Scientist: The target is bacterial cytidylate kinase: MKDQIVPVITIDGPSGAGKGTIAQMLALDLEWNILDSGALYRTLAYFMLENGIALKDFNKKKDYIHKNFLVKFDPGIIGEPVKVIFNNKDITSKVRTEEIAKKTSDLAADPIIRDFIKPCQRDFKKPPGLIADGRDMGTVIFKDAEHKIFLTASSQERAKRRQTQLKRQGSEVNMRLLLQELEERDRKDTEREHSPLKPADSSIIIDTSNLEPEGVIKEIKKFI

The starting nanobody, numbered sequentially along its chain, is: EVQLVESGGGLVQPGGSLTLSCAASGFTYPPKMMAWYRQAPGKKRELVAGINLAGKTAYADSVKGRFTISRDNAKNSVYLQMNSLRAEDTAVYYCAAYVYVPRVSMVLTYWGQGTLVTVSS

Here is the predicted structure of the unmutated complex.
């Protein structure tokens, strides 16, 4: 019997690559459970704000938080966000504010918070299957996932986004030079970032440039 | 400098076979995935087959059972064995490589120049 095996499809990629929509469409199509990892962190931020829990006090409150942090996701309707159900209440709109986004960035960078969240993420792996949307779903959380998808944009679009980021940090790099430097200097300048966004070796990469969401689903289905 | 060089194209009769090769050089990091695409005149470029670093493969429905993609990581090469060729397989075939570049935290796509396959009775 195969009843003990819960298939997992991970969808990792940068913000703006359409991960949320694609994960939603797959979950609806397969009638599987969905994990929105970003929304899970936003829900923790929401919970901590509503209960006056500062990040510095997280360890002292960990057991209280664990007992009261009950989150479910509903794929909902295409064209709307994946629904966030917290303690049996729909808080989808409440976790999408700029205040929550700022707090979420601080939480997601903290290793203690990430270690707390990991078992919560893994608990979503339930029959008939799981679509896991995030940044490290296939590299860290569900390393043994049967199917790992990494969504990306065109090289030119990705390089342009990176150039803009570097300008905000005080660096001036034109697009053509940035592309050339990637070919010439990459091994010497390898950096260790806290949670690098990278595809697993077993990932299938889908470039979403010039594809509608339905086209992306069609490409993904060639691999699953 | 990154280079992808396709070879093995040519003229073949229907029902024949060809093997395409793509040699990749100039990468500091091995490509996470390599693929073959094709473009027939007046048509959009389409994915034919892909293979990732772990050896997982995928095929377009139109070529399943006839084409086989394989990869030699030691040589940084990818191959496409094409059997039972049909007139509709006539196209320019392009090799693609998807490379993760840690310094800029990006996946870059590199393309070859293409090799022509003509299937004609």
């Amino acid at each position: 019997m195969k009843d003990q095996i819960v298939p997992v499809i991970t969808i990792d990629g940068p913000s703006g690559a359409g991960k949320g929509t694609i994960a939603q469409m797959l979950a609806l199509d397969l009638e599987w459970n969905i994990l929105d990892s970003g929304a899970l962190y936003r829900t923790l931020a929401y919970f901590m704000l509503e209960n006056g829990i500062a990040l510095k006090d997280f360890n002292k409150k960990k057991d209280y938080i664990h007992k009261n942090f009950l989150v479910k996701f509903d794929p909902g309707i295409i064209g709307e966000p994946v629904k966030v159900i917290f303690n049996n209440k729909d808080i989808t709109s409440k976790v999408r504010t700029e205040e929550i986004a700022k707090k979420t960035s601080d939480l997601a960078a903290d290793p203690i918070i990430r270690d707390f969240i990991k078992p919560c993420q893994r608990d979503f792996k339930k029959p008939p299957g799981l679509i896991a949307d995030g940044r490290d779903m296939g590299t860290v959380i569900f390393k043994d996932a049967e199917h790992k998808i990494f969504l990306t944009a065109s090289s030119q679009e990705r390089a342009k986004r990176r150039q803009t980021q570097l300008k905000r940090q005080g660096s001036e790099v034109n697009m053509r030079l940035l592309l050339q430097e990637l070919e010439e200097r990459d091994r010497k300048d390898t950096e260790r970032e806290h949670s690098p966004l990278k595809p697993a070796d077993s990932s299938i990469i889908i470039d979403t440039s010039n594809l509608e969401p339905e086209g992306v689903i069609k490409e993904i289905k060639k691999f699953i | 400098e990154v280079q992808l060089v396709e070879s093995g194209g040519g003229l073949v009769q229907p029902g024949g076979s060809l093997t395409l090769s793509c040699a990749a050089s100039g990468f500091t990091y091995p490509p996470k995935m390599m693929a073959w695409y094709r473009q027939a005149p007046g048509k959009k470029r389409e994915l034919v087959a892909g293979i990732n670093l772990a050896g997982k493969t995928a095929y377009a429905d139109s070529v399943k059972g006839r084409f086989t993609i394989s990869r030699d990581n030691a040589k940084n090469s990818v191959y496409l064995q094409m059997n039972s060729l049909r007139a509709e397989d006539t196209a320019v075939y392009y090799c693609a490589a998807y490379v993760y570049v840690p310094r800029v935290s990006m996946v870059l796509t590199y393309w070859g120049q293409g090799t022509l396959v003509t299937v004609s009775s």

Colleague: All structures and outcomes here are computed, with nothing measured in an assay.

Scientist: The first step is Y29K, in the binder's CDR1. What does Tyr29 touch?

Colleague: The starting design has no reliable placement on the target, so its contacts are unknown. The substitution ranks worse. The lysine variant cannot be placed either, leaving the loss unexplained.

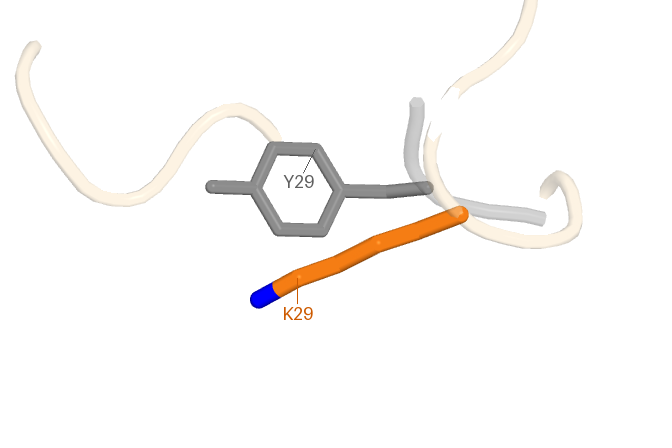
Y29K, with the old binder overlaid on the new pose: old side chain gray, new orange, and no target residue (otherwise blue) near enough to draw. Here and below, any dashes link polar atoms that lie close in one sampled model; the text counts only contacts that most of the models share.

Scientist: What about Y98V, in CDR3?

Colleague: Tyr98 likewise has no assignable partners. Computed binding goes down, and the pose stays uncertain. Losing aromatic surface might matter, but that is only a guess.

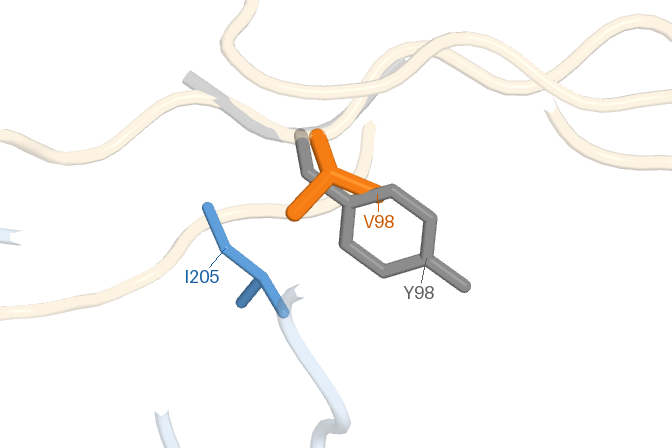
Y98V beside target Ile205, with the old binder overlaid on the new pose.

Scientist: And N52R, in CDR2?

Colleague: Exchanging Asn52 for a long, positive arginine is computed to be unfavorable. Neither version docks convincingly enough to show why.

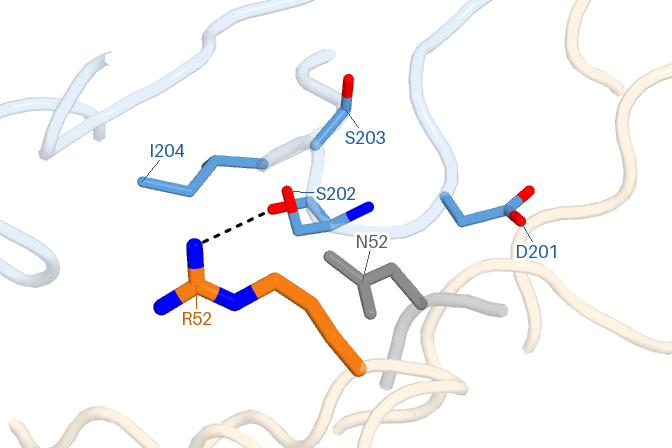
N52R with target Asp201, Ser202, Ser203 and Ile204.

Scientist: How does Y100M, in CDR3, fare?

Colleague: It trades the ring and hydroxyl of Tyr100 for a flexible chain, and it ranks worse. Contacts are unresolved both before and after.

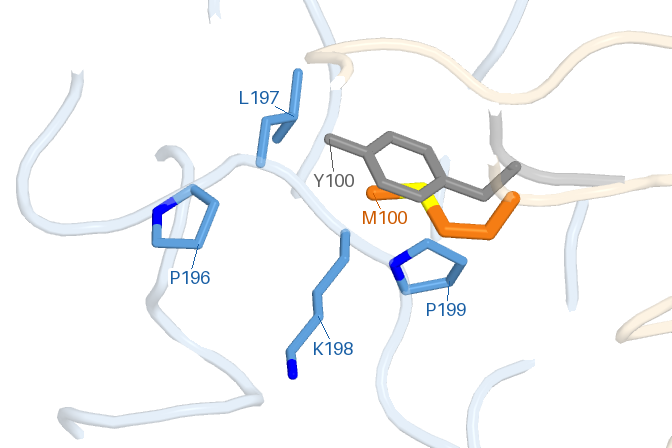
Y100M with target Pro196, Leu197, Lys198 and Pro199.

Scientist: K56V removes a charge from CDR2. What follows?

Colleague: The partners of Lys56 are unknown in the start. The variant is expected to be a weaker binder, again without a trustworthy pose, so the start remains the current lead.

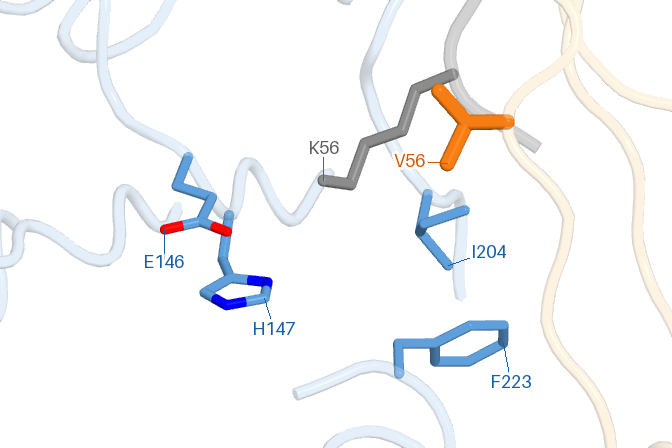
K56V with target Glu146, His147, Ile204 and Phe223.

Scientist: What does A54V do in the same loop?

Colleague: Ala54 has no contacts to go on. The substitution ranks far better and gives the current lead. The binder now adopts a credible pose, with Val54 resting against Asp201 and Ser202 in a target loop. Its added methyl groups probably supply packing that alanine is too short to make.

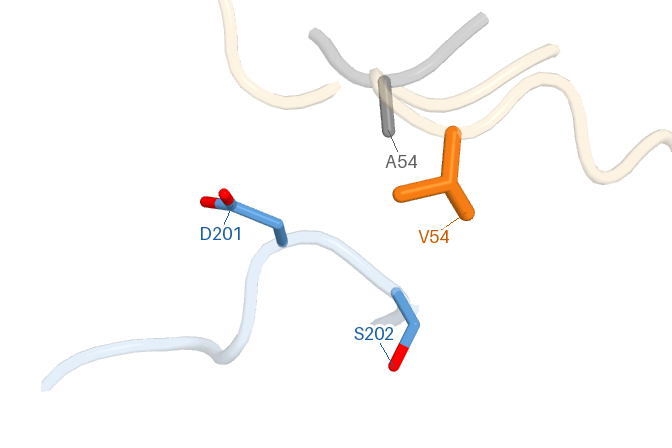
A54V with target Asp201 and Ser202.

Scientist: With Val54 carried forward, what about K56Y?

Colleague: Lys56 hydrogen-bonds to the target's His147 and the backbone of Glu146. With tyrosine, computed binding goes down sharply, and the pose becomes unreliable. A rigid ring probably cannot reproduce the bonds of lysine's flexible, amine-tipped chain.

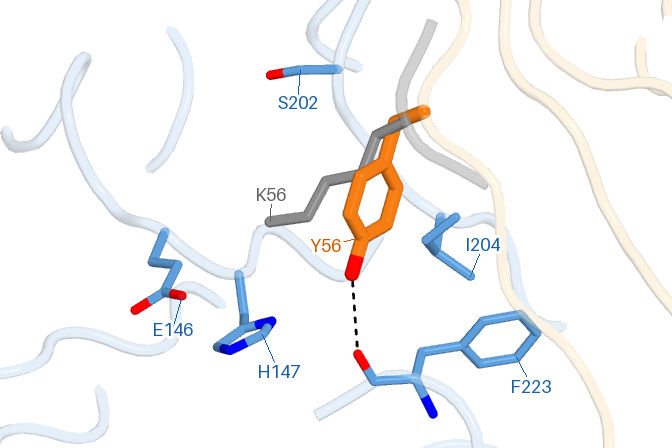
K56Y with target Glu146, His147, Ser202, Ile204 and Phe223.

Scientist: And V107Y, in CDR3?

Colleague: Val107 nestles among target Phe150, Thr152, Pro199 and Ile205. The modelled interface deteriorates greatly, and no dependable pose remains. This mostly nonpolar patch, formed largely by strands, seems too tight for tyrosine.

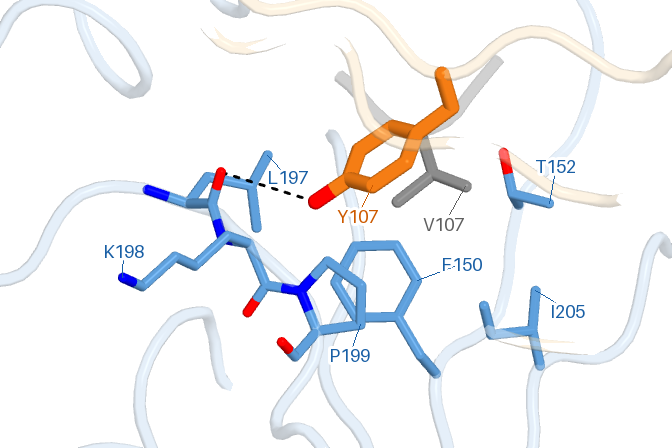
V107Y with target Phe150, Thr152, Pro199 and Ile205.

Scientist: What happens next door with M106Q?

Colleague: Met106 only grazes target Ser155. The substitution is computed to be highly favorable and joins the current lead. Gln106 hydrogen-bonds to Asp186 on a target helix, suggesting that an amide suits this polar spot better than methionine does. Elsewhere, binder Tyr37 gains a hydrogen bond to target Glu219, while binder Leu47 and Ala58 settle against target Glu219 and Lys222, respectively. The benefit may therefore include better seating overall.

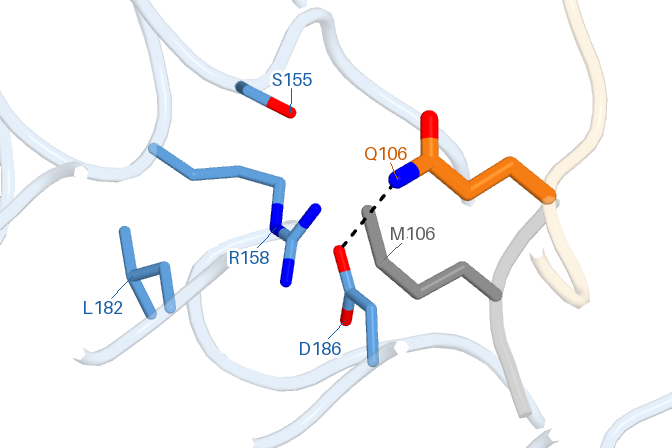
M106Q with target Ser155, Arg158, Leu182 and Asp186.

Scientist: On that background, how does Y100W compare?

Colleague: Tyr100 lies against target Lys198 and Pro199 and hydrogen-bonds to the backbone of Leu197. Tryptophan ranks worse. It keeps the packing but loses that bond, which suggests the tyrosine hydroxyl matters. Binder Val104 also loses a backbone hydrogen bond to target Thr190, although binder Gln106 gains a bond to target Ser155.

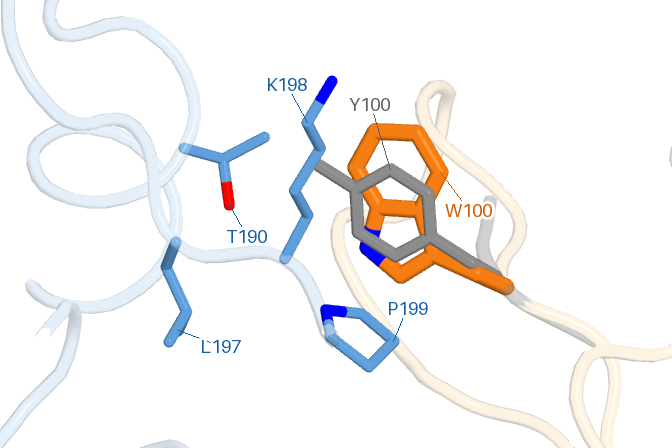
Y100W with target Thr190, Leu197, Lys198 and Pro199.

Scientist: What does V107Y do with Gln106 beside it?

Colleague: Here Val107 has the same packing partners as before, plus a hydrogen bond from its backbone to target Thr152. The variant is expected to be a far weaker binder. Its placement is again uncertain, consistent with tyrosine crowding this site in either background.

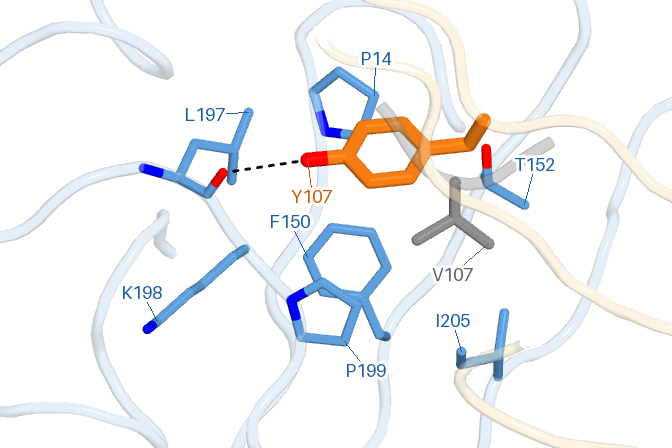
V107Y with target Pro14, Phe150, Thr152, Pro199 and Ile205.

Scientist: And Y100L?

Colleague: The current lead still has Tyr100, bonded to the target's Leu197 backbone and lying along Lys198 and Pro199. Computed binding goes down steeply. Leu100 hardly reaches the latter pair and has no hydroxyl to offer. Since tryptophan keeps the packing and costs less, both ring and hydroxyl probably contribute, which would also fit the methionine result.

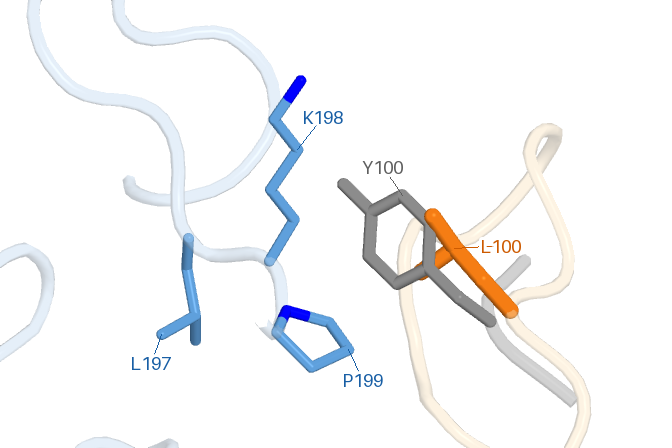
Y100L with target Leu197, Lys198 and Pro199.

Scientist: T109K puts a positive charge in CDR3. What is the effect?

Colleague: Thr109 touches and hydrogen-bonds to Asp207 on a target strand. The modelled interface deteriorates. Lys109 forms a salt bridge with that aspartate, but binder Tyr37, Ser105 and Gln106 lose their hydrogen bonds to target Glu219, Thr190 and Asp186, respectively. Accommodating the longer chain may cost more than the charge pair returns.

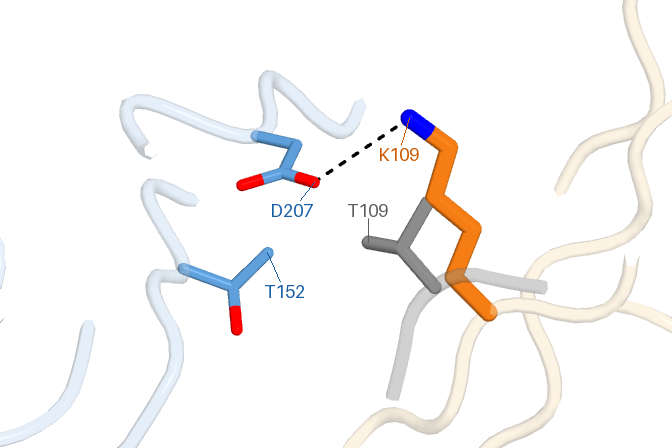
T109K with target Thr152 and Asp207.

Scientist: What about A58G, in CDR2?

Colleague: Ala58 sits against Lys222 and Phe223 on a target helix. Glycine ranks better, and this variant becomes the current lead. Gly58 itself makes only faint contact with them, but binder Leu47 now packs against target Lys222 and hydrogen-bonds to it through its own backbone. Binder Tyr59 also forms a backbone-to-backbone hydrogen bond with that lysine. Removing the methyl probably lets the helix approach more closely.

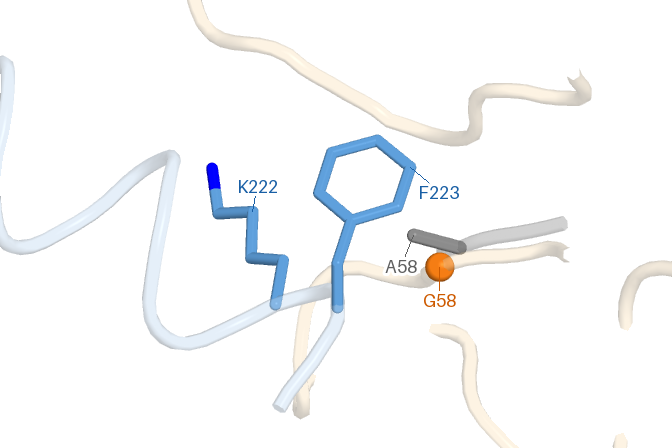
A58G with target Lys222 and Phe223.

Scientist: And G58Q at that same position?

Colleague: Gly58 just brushes target Lys222 and Phe223. The substitution is computed to be strongly unfavorable. Gln58 leans on Phe223, but the binder shifts. Its Met33 loses contact with target Ile204 and Phe223, its Tyr37 loses the bond to target Glu219, and its Lys32 comes near the similarly charged target Lys198. The order of glycine, alanine and glutamine suggests there is little room for a side chain here.

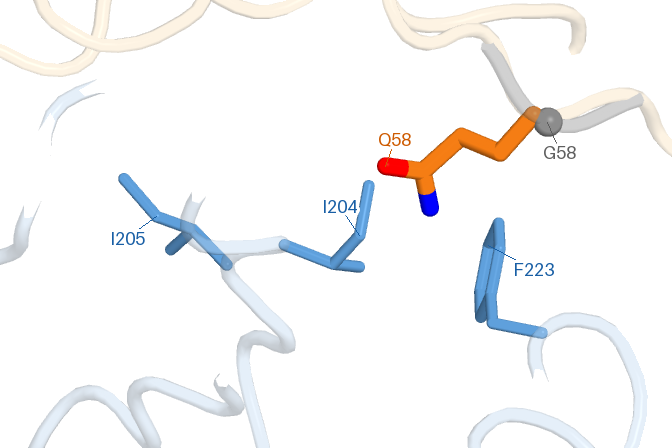
G58Q with target Ile204, Ile205 and Phe223, the old binder overlaid on the new pose.

Scientist: Which design ranks highest overall?

Colleague: The one carrying A54V, M106Q and A58G, which ranks far better than the start and has a confidently predicted interface: EVQLVESGGGLVQPGGSLTLSCAASGFTYPPKMMAWYRQAPGKKRELVAGINLVGKTGYADSVKGRFTISRDNAKNSVYLQMNSLRAEDTAVYYCAAYVYVPRVSQVLTYWGQGTLVTVSS

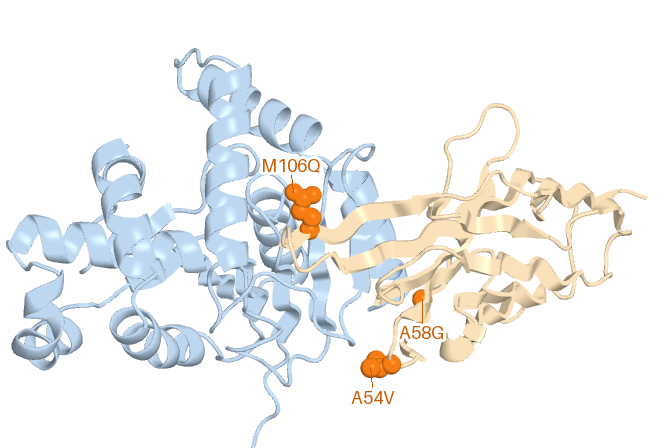
The whole final complex, with the target pale blue, the binder pale orange and side chains differing from the start as orange spheres.

Scientist: So what does this target want from a binder?

Colleague: In CDR3, the predictions favor compact, nonpolar Val107 against target Phe150, Thr152, Pro199 and Ile205, and Tyr100 offering both ring and hydroxyl to the target loop from Leu197 to Pro199. They prefer short, polar Thr109 beside target Asp207. Glutamine outranks methionine at binder position 106, although its bond to target Asp186 is not evident in the final complex.

In CDR2, they favor Val54 for packing against target Asp201 and Ser202, and Lys56 for bonding to target Glu146 and His147. Binder Asn52, preferred over arginine, bonds to the backbone of target Ser202 and Ser203 in the final model. Gly58 appears to make room for binder Leu47 and Tyr59 to meet the target helix at Lys222.

The predictions argue against bulk at binder positions 58 and 107, against giving up the hydrogen bonds at 56 and 100, and against gaining a local salt bridge at the expense of contacts across the interface.